Substitutions in a minibinder against a putative gamma-glutamylcyclotransferase

The surface this binder covers combines a largely acidic loop, a nearby arginine, and a helix presenting methionine, phenylalanine and aspartate. It belongs to a putative gamma-glutamylcyclotransferase from seed plants, and the 73-residue minibinder meets it mainly with two helices. All structures and outcomes here are computed predictions, plausible but untested by experiment.

Target sequence: MAIGATSLQFHNVFVYGTLMADEVVNVLLNRVPPCSPAVLQGYRRHSIRGRVYPAIVPAENNSVNGKVIRDLTDYEMDLFDEFEDVEYVRTLEEVIVLGNETQQNGSDQLKAHTYVWADANDENLYGEWNFKEWKDVHMNDFLKMCESFIADFKELRVTRRVPIYETFFEHKP

Starting binder sequence: MSERERRLRDMERLAERYAEKFAGSLTEEDITVDETREEFIKQLRRKLVKYMGYTEEDFEELLRRLKRKRLID

Folding the sequences together gives this model.
């Protein structure tokens, strides 16, 4: 497949935690893409012991209020993948977009990627995460971490071009 | 179980996931075995200490545990 063709695709992401803050999105992406309120069914949002950010896990008869961010590039998806890192798994889901009722007869549903906690049975998950409390108490420090992350992310995309050749043979254990 | 032991166990689980991710990201353009280990430790420290706020003291204990499990040595 041609790389140029795949770089022209746009993606949707459902966010339910710190990325609901435009300030965080703007620090990471240097823009705030179009977004709308949305609901993800079949999941529950928790606090995580030792973290200021939340997780979602599958939960029958539950839903999560959040927003869908649209028009993300491949680069911006790579950035979100690295930002969420190994604690989450990116999953494609359908979300219900709120406030779009003019032609609604069947579905205001949109396919969007979302980041689900990797260990659904993690004993560190508890209670219900509160966005307003996080924003009031933790966002400023969280933004400083985001600034460090994006600076590192941009540097990490510099490609090392040193070929790997005979050095592995000389360091055999 | 102490709070420190809970943190260290959490760091170990994360380190195992990072090791899997790091191994999957290596290219044939990568460096020597010693440099590969140094790069993994550098990336792990950045994520656990710089981004997640674990202490350097706990990170050093994590490295000792990973060495005993042969995850980095």
């Amino acid at each position: 497949m041609a790389i140029g063709a795949t770089s022209l695709q746009f993606h949707n992401v459902f966010v339910y935690g710190t990325l609901m803050a435009d300030e965080v999105v703007n620090v990471l992406l240097n823009r705030v893409p179009p977004c709308s309120p949305a609901v993800l069914q079949g999941y529950r949002r928790h606090s995580i012991r030792g973290r200021v950010y939340p997780a979602i896990v599958p939960a029958e008869n539950n839903s999560v209020n959040g927003k869908v961010i649209r028009d993300l590039t491949d680069y911006e998806m790579d950035l979100f993948d690295e930002f969420e890192d190994v604690e989450y798994v990116r999953t494609l889901e359908e979300v219900i977009v709120l406030g779009n009722e003019t032609q609604q007869n069947g579905s205001d549903q949109l396919k969007a990627h979302t980041y689900v906690w990797a260990d659904a049975n993690d004993e560190n998950l508890y209670g219900e995460w509160n966005f307003k409390e996080w924003k009031d108490v933790h966002m400023n420090d969280f933004l400083k971490m985001c600034e460090s992350f994006i600076a590192d992310f941009k540097e990490l995309r510099v490609t090392r071009r040193v070929p790997i050749y005979e050095t592995f043979f000389e360091h055999k254990p | 179980m102490s709070e420190r032991e809970r943190r260290l166990r959490d760091m170990e689980r994360l380190a195992e996931r990072y090791a899997e991710k790091f191994a999957g990201s290596l290219t044939e353009e990568d460096i020597t075995v010693d440099e590969t280990r140094e790069e993994f430790i550098k990336q792990l420290r950045r994520k656990l200490v710089k981004y997640m706020g674990y202490t350097e003291e706990d990170f050093e204990e994590l490295l000792r545990r990973l060495k005993r499990k042969r995850l980095i040595d």

At the start, binder K21 and K47 form salt bridges with target E82 and D85, binder K50 pairs with target D152, and binder D10 with target R51. Each candidate is made from the baseline, the best design so far, and compared with it. Substitutions always refer to the binder.

1. Binder R17, in the first helix, packs against target V86 and hydrogen-bonds to its backbone, while binder loop residue I31 grazes target I164. Is R17E+I31V predicted to be the better binder? Prediction: no, it is worse. The pose shifts, E17 keeps the packing without the hydrogen bond, and V31 has no lasting contact. Glutamate may be unwelcome beside an acidic loop, though neither substitution is tested alone.

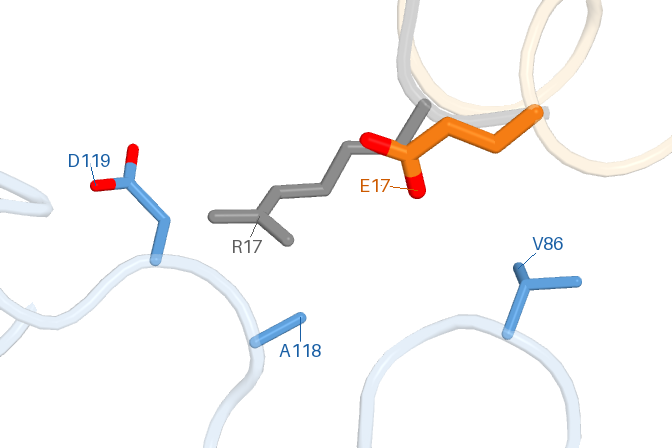
R17E beside target V86, A118 and D119, with the old side chain gray, the new one orange and target residues blue. Only one of the repeated predictions is pictured each time, with dashes for its possible hydrogen bonds; some don't hold up in repeat predictions, and the text doesn't count them.

2. In the binder's second helix, Y51 lies against target M145, F149 and D152, hydrogen-bonding to the last, and M52 rests on target R51. Is Y51W+M52D worth pursuing? Prediction: no, its expected binding is far worse. No reliable pose emerges. Enlarging one packing residue while charging its neighbor may be too disruptive.

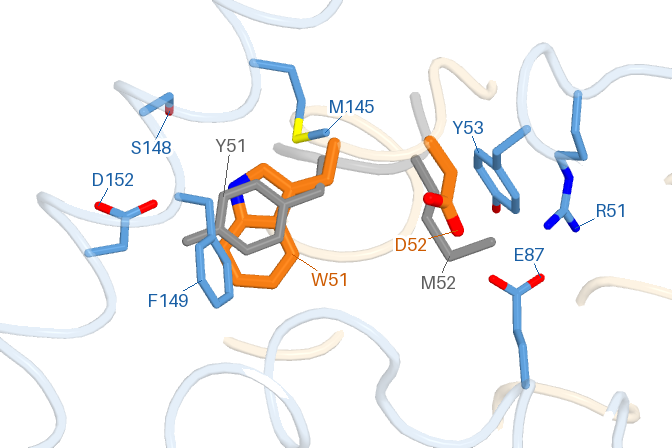
Y51W+M52D with target R51, Y53, E87, M145, S148, F149 and D152.

3. Binder loop residue E29 brushes target R161 through I164, and binder D34, in the second helix, has no regular partner. Suppose E29D+D34N is present: does the binder become poorer? Prediction: no, it should be about as good, and the baseline stays. In a shifted pose, D29 meets target T167 to no evident benefit, and N34 remains free.

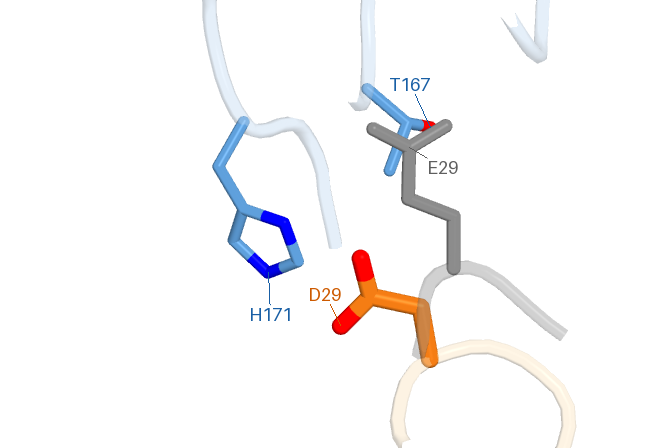
E29D near target T167 and H171, with the old binder laid onto the new pose.

4. In the binder's first helix, L14 leans on target E87 and R17 holds target V86. How should L14A+R17Q rank against the baseline? Prediction: far below it. The binder cannot be placed with confidence. Shortening both side chains plausibly removes too much support along the acidic loop.

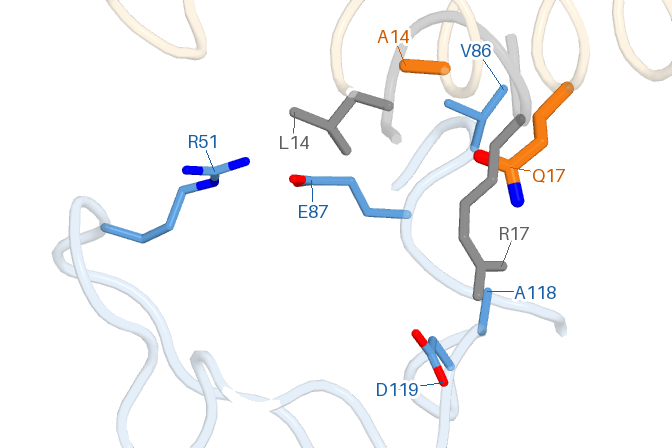
L14A+R17Q with target R51, V86, E87, A118 and D119.

5. Binder R17 bonds to the backbone of target V86, E29 skims the target's R161 to I164 loop, and binder D34 is unengaged. After R17T+E29Y+D34N, does binding go down? Prediction: no, computed binding stays level, and the baseline is kept. T17 still packs against target V86 and Y29 grazes target P163. As the pose moves, binder K21 loses target E82 and binder R46 leaves target D152. The arginine's hydrogen bond appears dispensable in this combination.

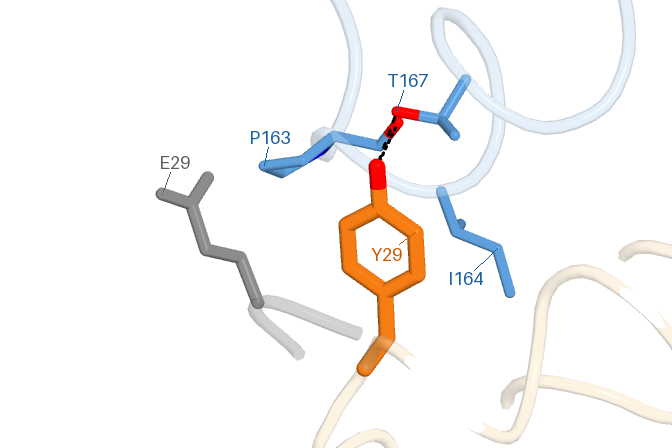
E29Y near target P163, I164 and T167, with the old binder laid onto the new pose.

6. Binder loop residue E28 lightly touches target P163 and I164, and binder Y51 sits on the target helix. Is E28M+Y51W predicted to bind better? Prediction: no, worse. The pose shifts and M28 has no stable contact, yet W51 retains tyrosine's partners and a hydrogen bond to target D152. The contacts do not clearly explain the decline.

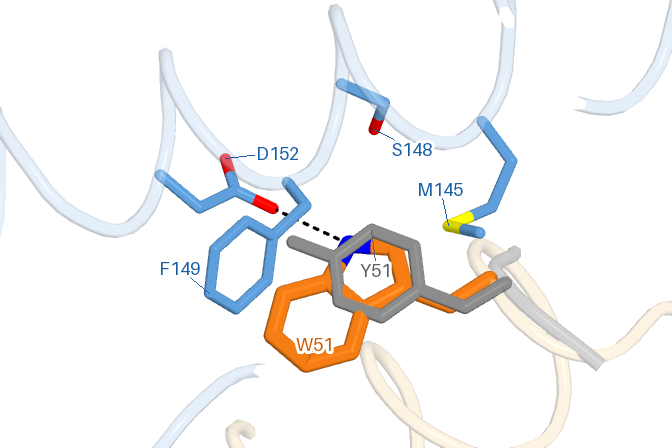
Y51W with target M145, S148, F149 and D152.

7. Binder Y51 hydrogen-bonds to target D152 while packing against that helix. Is Y51F, which removes only the hydroxyl, worth pursuing? Prediction: no, modelled binding is worse. F51 keeps target M145 and F149 but loses D152. In the altered pose, binder D10 trades target R51 for N124, and binder A19 and R37 reach target F169 and F168, respectively. The hydroxyl probably helps hold the ring in position.

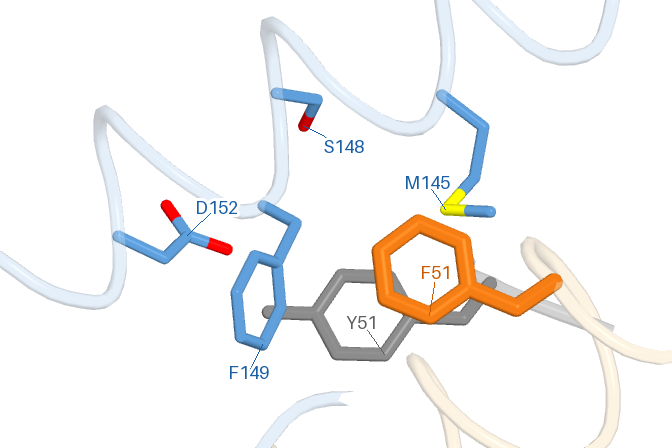
Y51F with target M145, S148, F149 and D152.

8. Binder D34 has no steady partner, whereas Y51 engages target M145, F149 and D152. Suppose we make D34R+Y51W: is the binder poorer? Prediction: yes, it is expected to be much poorer. There is no trustworthy pose to inspect. Tryptophan now recurs in several setbacks, suggesting an awkward fit, although it always comes with another substitution.

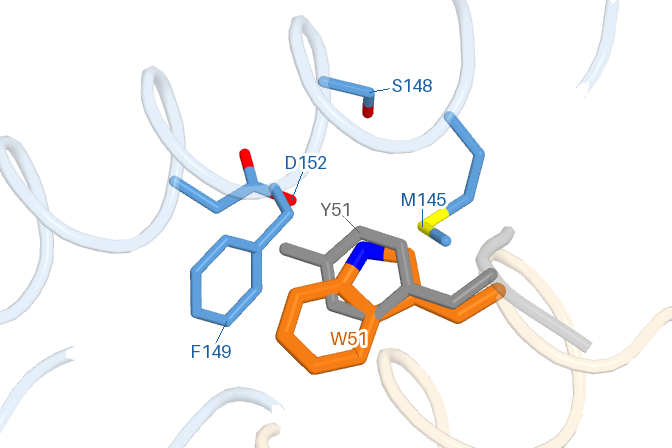
Y51W beside target M145, S148, F149 and D152.

9. Binder V33, early in the second helix, just reaches target F168. Where should V33S rank? Prediction: level with the baseline, which stays. S33 gives up that contact, and a shift brings binder E39 against target I164. The valine's light touch probably contributes little.

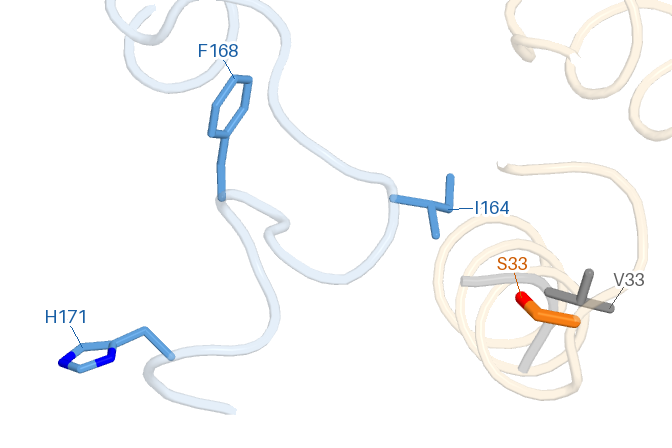
V33S with target I164, F168 and H171.

10. Binder Y51 offers an aromatic ring to target M145 and F149 and a hydrogen bond to D152. Does binding fall after Y51R? Prediction: yes, computed binding falls. The pose changes, and the arginine only skims target F83, D85 and M145. A flexible, charged side chain seems a poor replacement for the ring, even with an aspartate nearby.

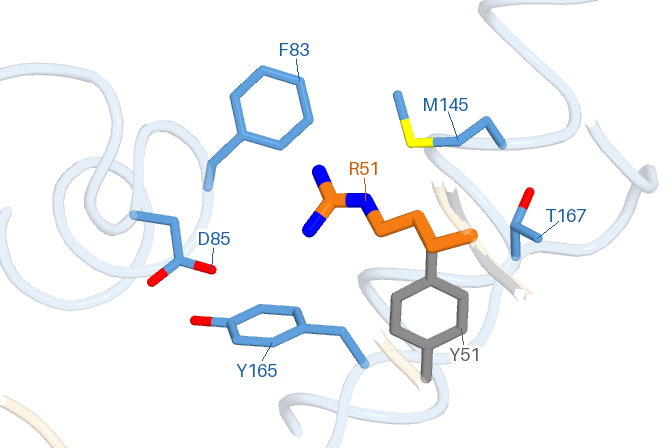
Y51R with target F83, D85, M145, Y165 and T167, the old binder laid onto the new pose.

11. Binder loop residue T32 makes no persistent contact with the target. Is T32S predicted to be the better binder? Prediction: no, it is comparable and is not carried forward. The pose shifts, but serine is equally unengaged, so the lost methyl group likely matters little.

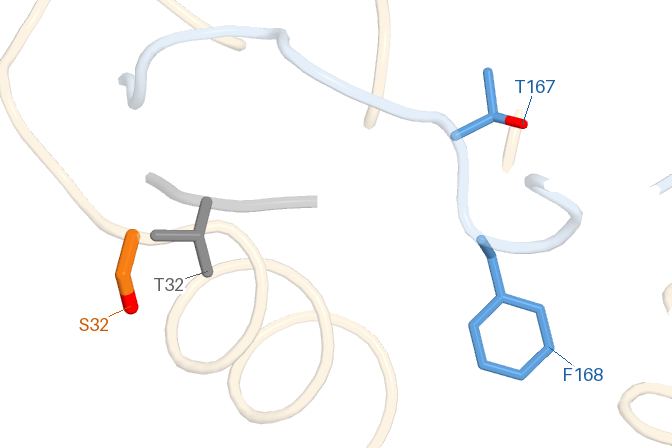
T32S near target T167 and F168.

12. Binder L14 rests against target E87 in the acidic loop. Is L14Y worth pursuing? Prediction: yes, it is expected to bind better and becomes the baseline. Y14 spreads across target D85, V86 and E87 and hydrogen-bonds to D85. With the pose adjusted, binder D10 exchanges target R51 for N124, binder I31 meets target V162, and binder Y18 stops packing against target D85. The broad ring probably covers this loop better than leucine does.

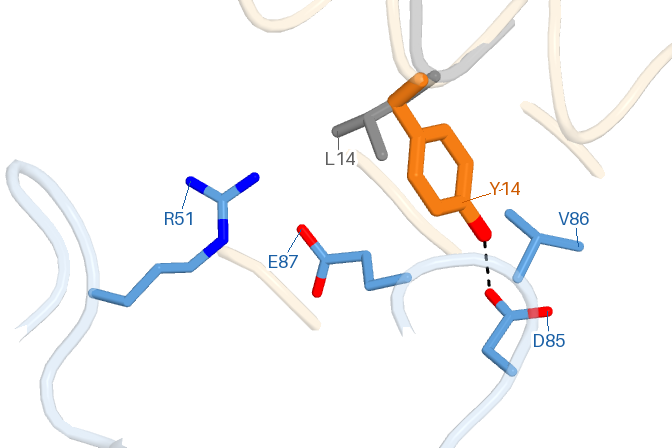
L14Y with target R51, D85, V86 and E87.

13. Binder Y51 still contacts target M145, F149 and D152. Suppose Y51Q is introduced: does the binder become poorer? Prediction: yes, far poorer in the model. Glutamine only brushes those residues, the pose moves, and binder I31 leaves target V162. A polar group without the ring is apparently insufficient.

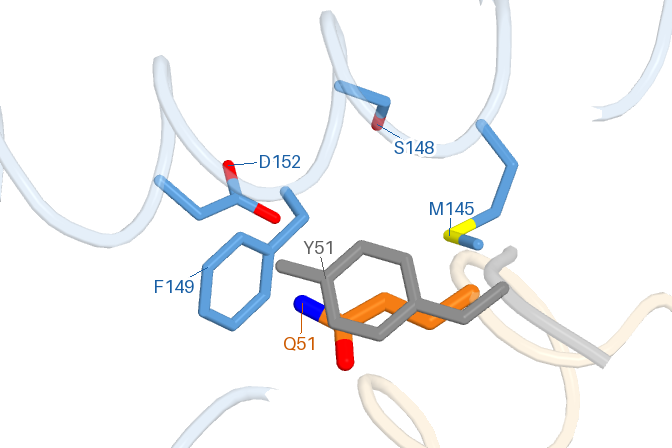
Y51Q with target M145, S148, F149 and D152.

14. Binder I31 lies against target V162, binder M52 now rests on target E87, and T36 in the binder's second helix is free. How should I31R+T36L+M52I rank? Prediction: far below the baseline. R31 and L36 find no steady partner, while I52 packs against target G50, R51 and V52, with a backbone hydrogen bond to G50. Binder K50 switches from target D152 to E87 and Y53, and binder Y51 leaves target M145 and F149 and bonds to target R51. The new contacts probably cannot repay this displacement from the target helix.

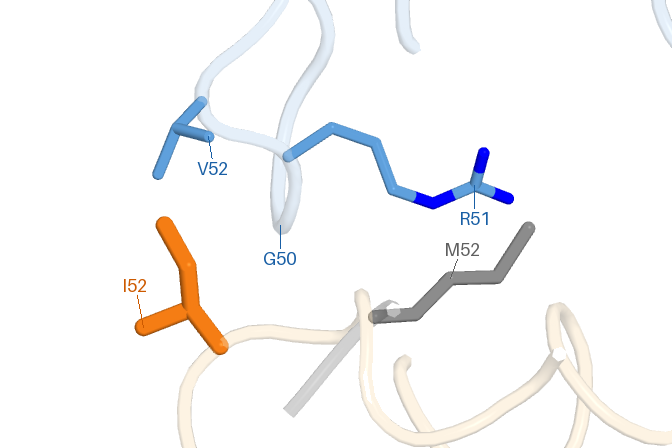
M52I with target G50, R51 and V52, the old binder laid onto the new pose.

15. Binder I31 touches target V162, while binder K42, in the second helix, and R70, in a loop, have no lasting contacts. After I31R+K42F+R70G, does binding go down? Prediction: no, modelled binding rises, and all three substitutions enter the baseline. F42 grazes target L156, and neither R31 nor G70 engages steadily. A hydrophobic ring near leucine may help, but so faint a contact hardly explains the gain.

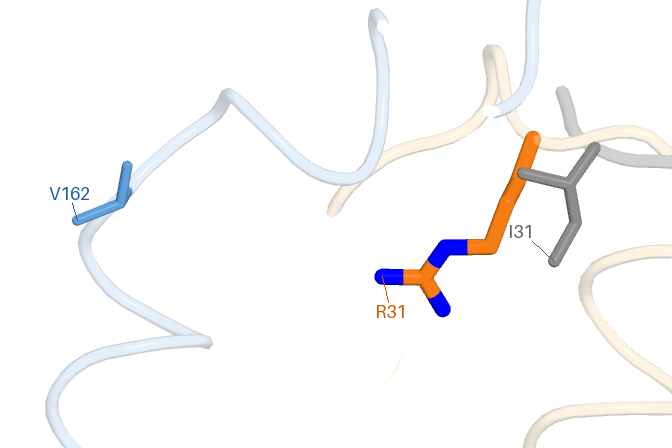
I31R near target V162.

16. Binder F42 brushes target L156. One turn along, binder R46 forms a salt bridge with target E82 and packs against D152 and L156. Is F42Y+R46K predicted to bind better? Prediction: no, worse. Y42 has no regular contact, and K46 keeps only target D152. Lysine's shorter reach, the more polar ring, or both could be responsible.

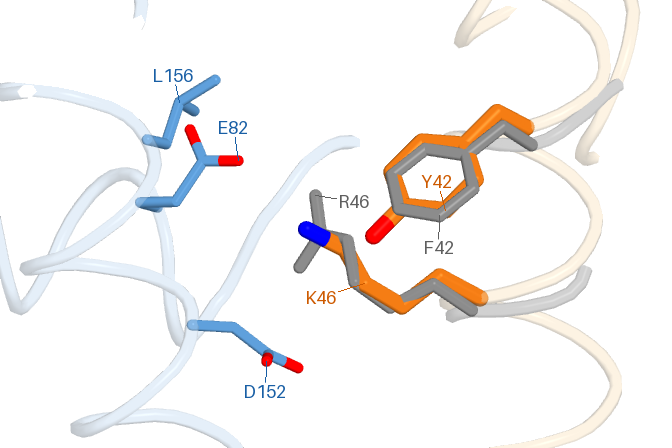
F42Y+R46K with target E82, D152 and L156.

17. Binder R46 spans target E82, D152 and L156. Is R46H worth pursuing? Prediction: no, its expected binding is far worse. H46 makes only a hydrogen bond to target D152. Elsewhere, binder R17 gains target A118 and binder Y51 bonds to the backbone of target S148. Histidine, shorter and mostly neutral, probably cannot serve this acidic region as arginine does.

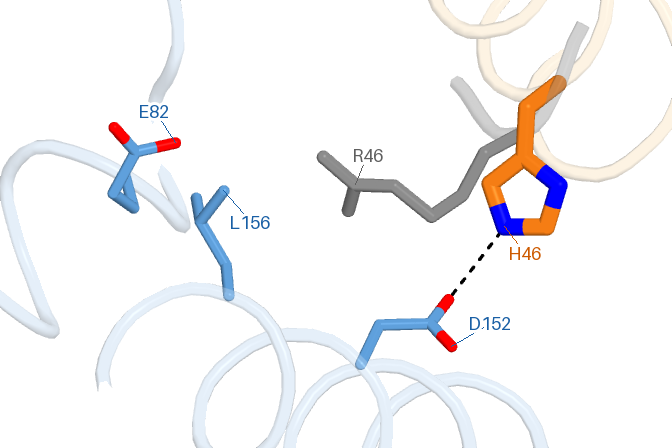
R46H with target E82, D152 and L156.

18. Binder Y14 covers target D85, V86 and E87, hydrogen-bonding to D85, and binder F42 only just meets target L156. Suppose Y14F+F42W is present: is the binder poorer? Prediction: no, it is expected to be better and becomes the baseline. F14 keeps target V86 and E87, and W42 now packs against target L156. Binder M52 regains target R51, and binder I72 reaches target F168. The larger indole may improve packing, and the hydroxyl at position 14 seems dispensable here, but the two effects are not separated.

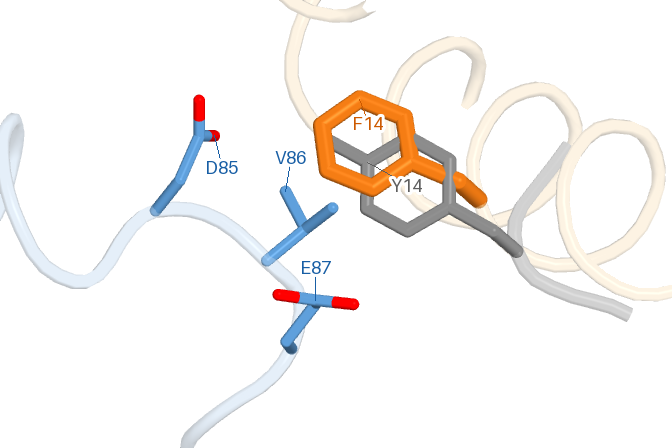
Y14F with target D85, V86 and E87.

The best design overall is this last baseline. It carries L14F+I31R+K42W+R70G relative to the start and is predicted to bind far better, with a confidently modelled interface.

Final binder sequence: MSERERRLRDMERFAERYAEKFAGSLTEEDRTVDETREEFIWQLRRKLVKYMGYTEEDFEELLRRLKRKGLID

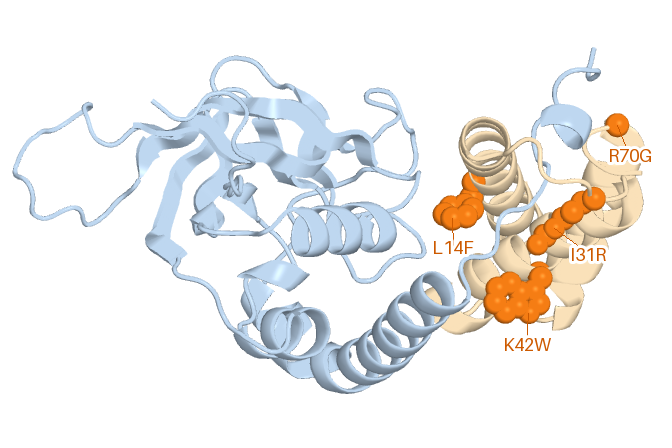
The whole final complex, with the target pale blue, the binder pale orange and side chains that differ from the start as orange spheres.

What does this target want from a binder? The predictions favor tyrosine at binder position 51, offering a ring to target M145 and F149 and a hydrogen bond to D152; every candidate replacing it fares worse. They favor arginine at binder position 46 and an aromatic ring at 14, over target V86 and E87. Tryptophan at binder position 42 appears to suit target L156, although its contribution, like those of binder R31 and G70, is never isolated.

The favored design also retains binder K21, K47 and K50 against target E82, D85 and D152, and covers the target stretch from P163 to F169 with hydrophobic binder residues including F22, L26, F40, L71 and I72. These positions are untested by substitution, while the modest changes at binder positions 29, 32, 33 and 34 make little difference. The predictions argue against trimming binder positions 14 and 17 together, against shorter side chains at 46, tentatively against acids at 17 or 52, and against changes that draw binder Y51 away from the target helix.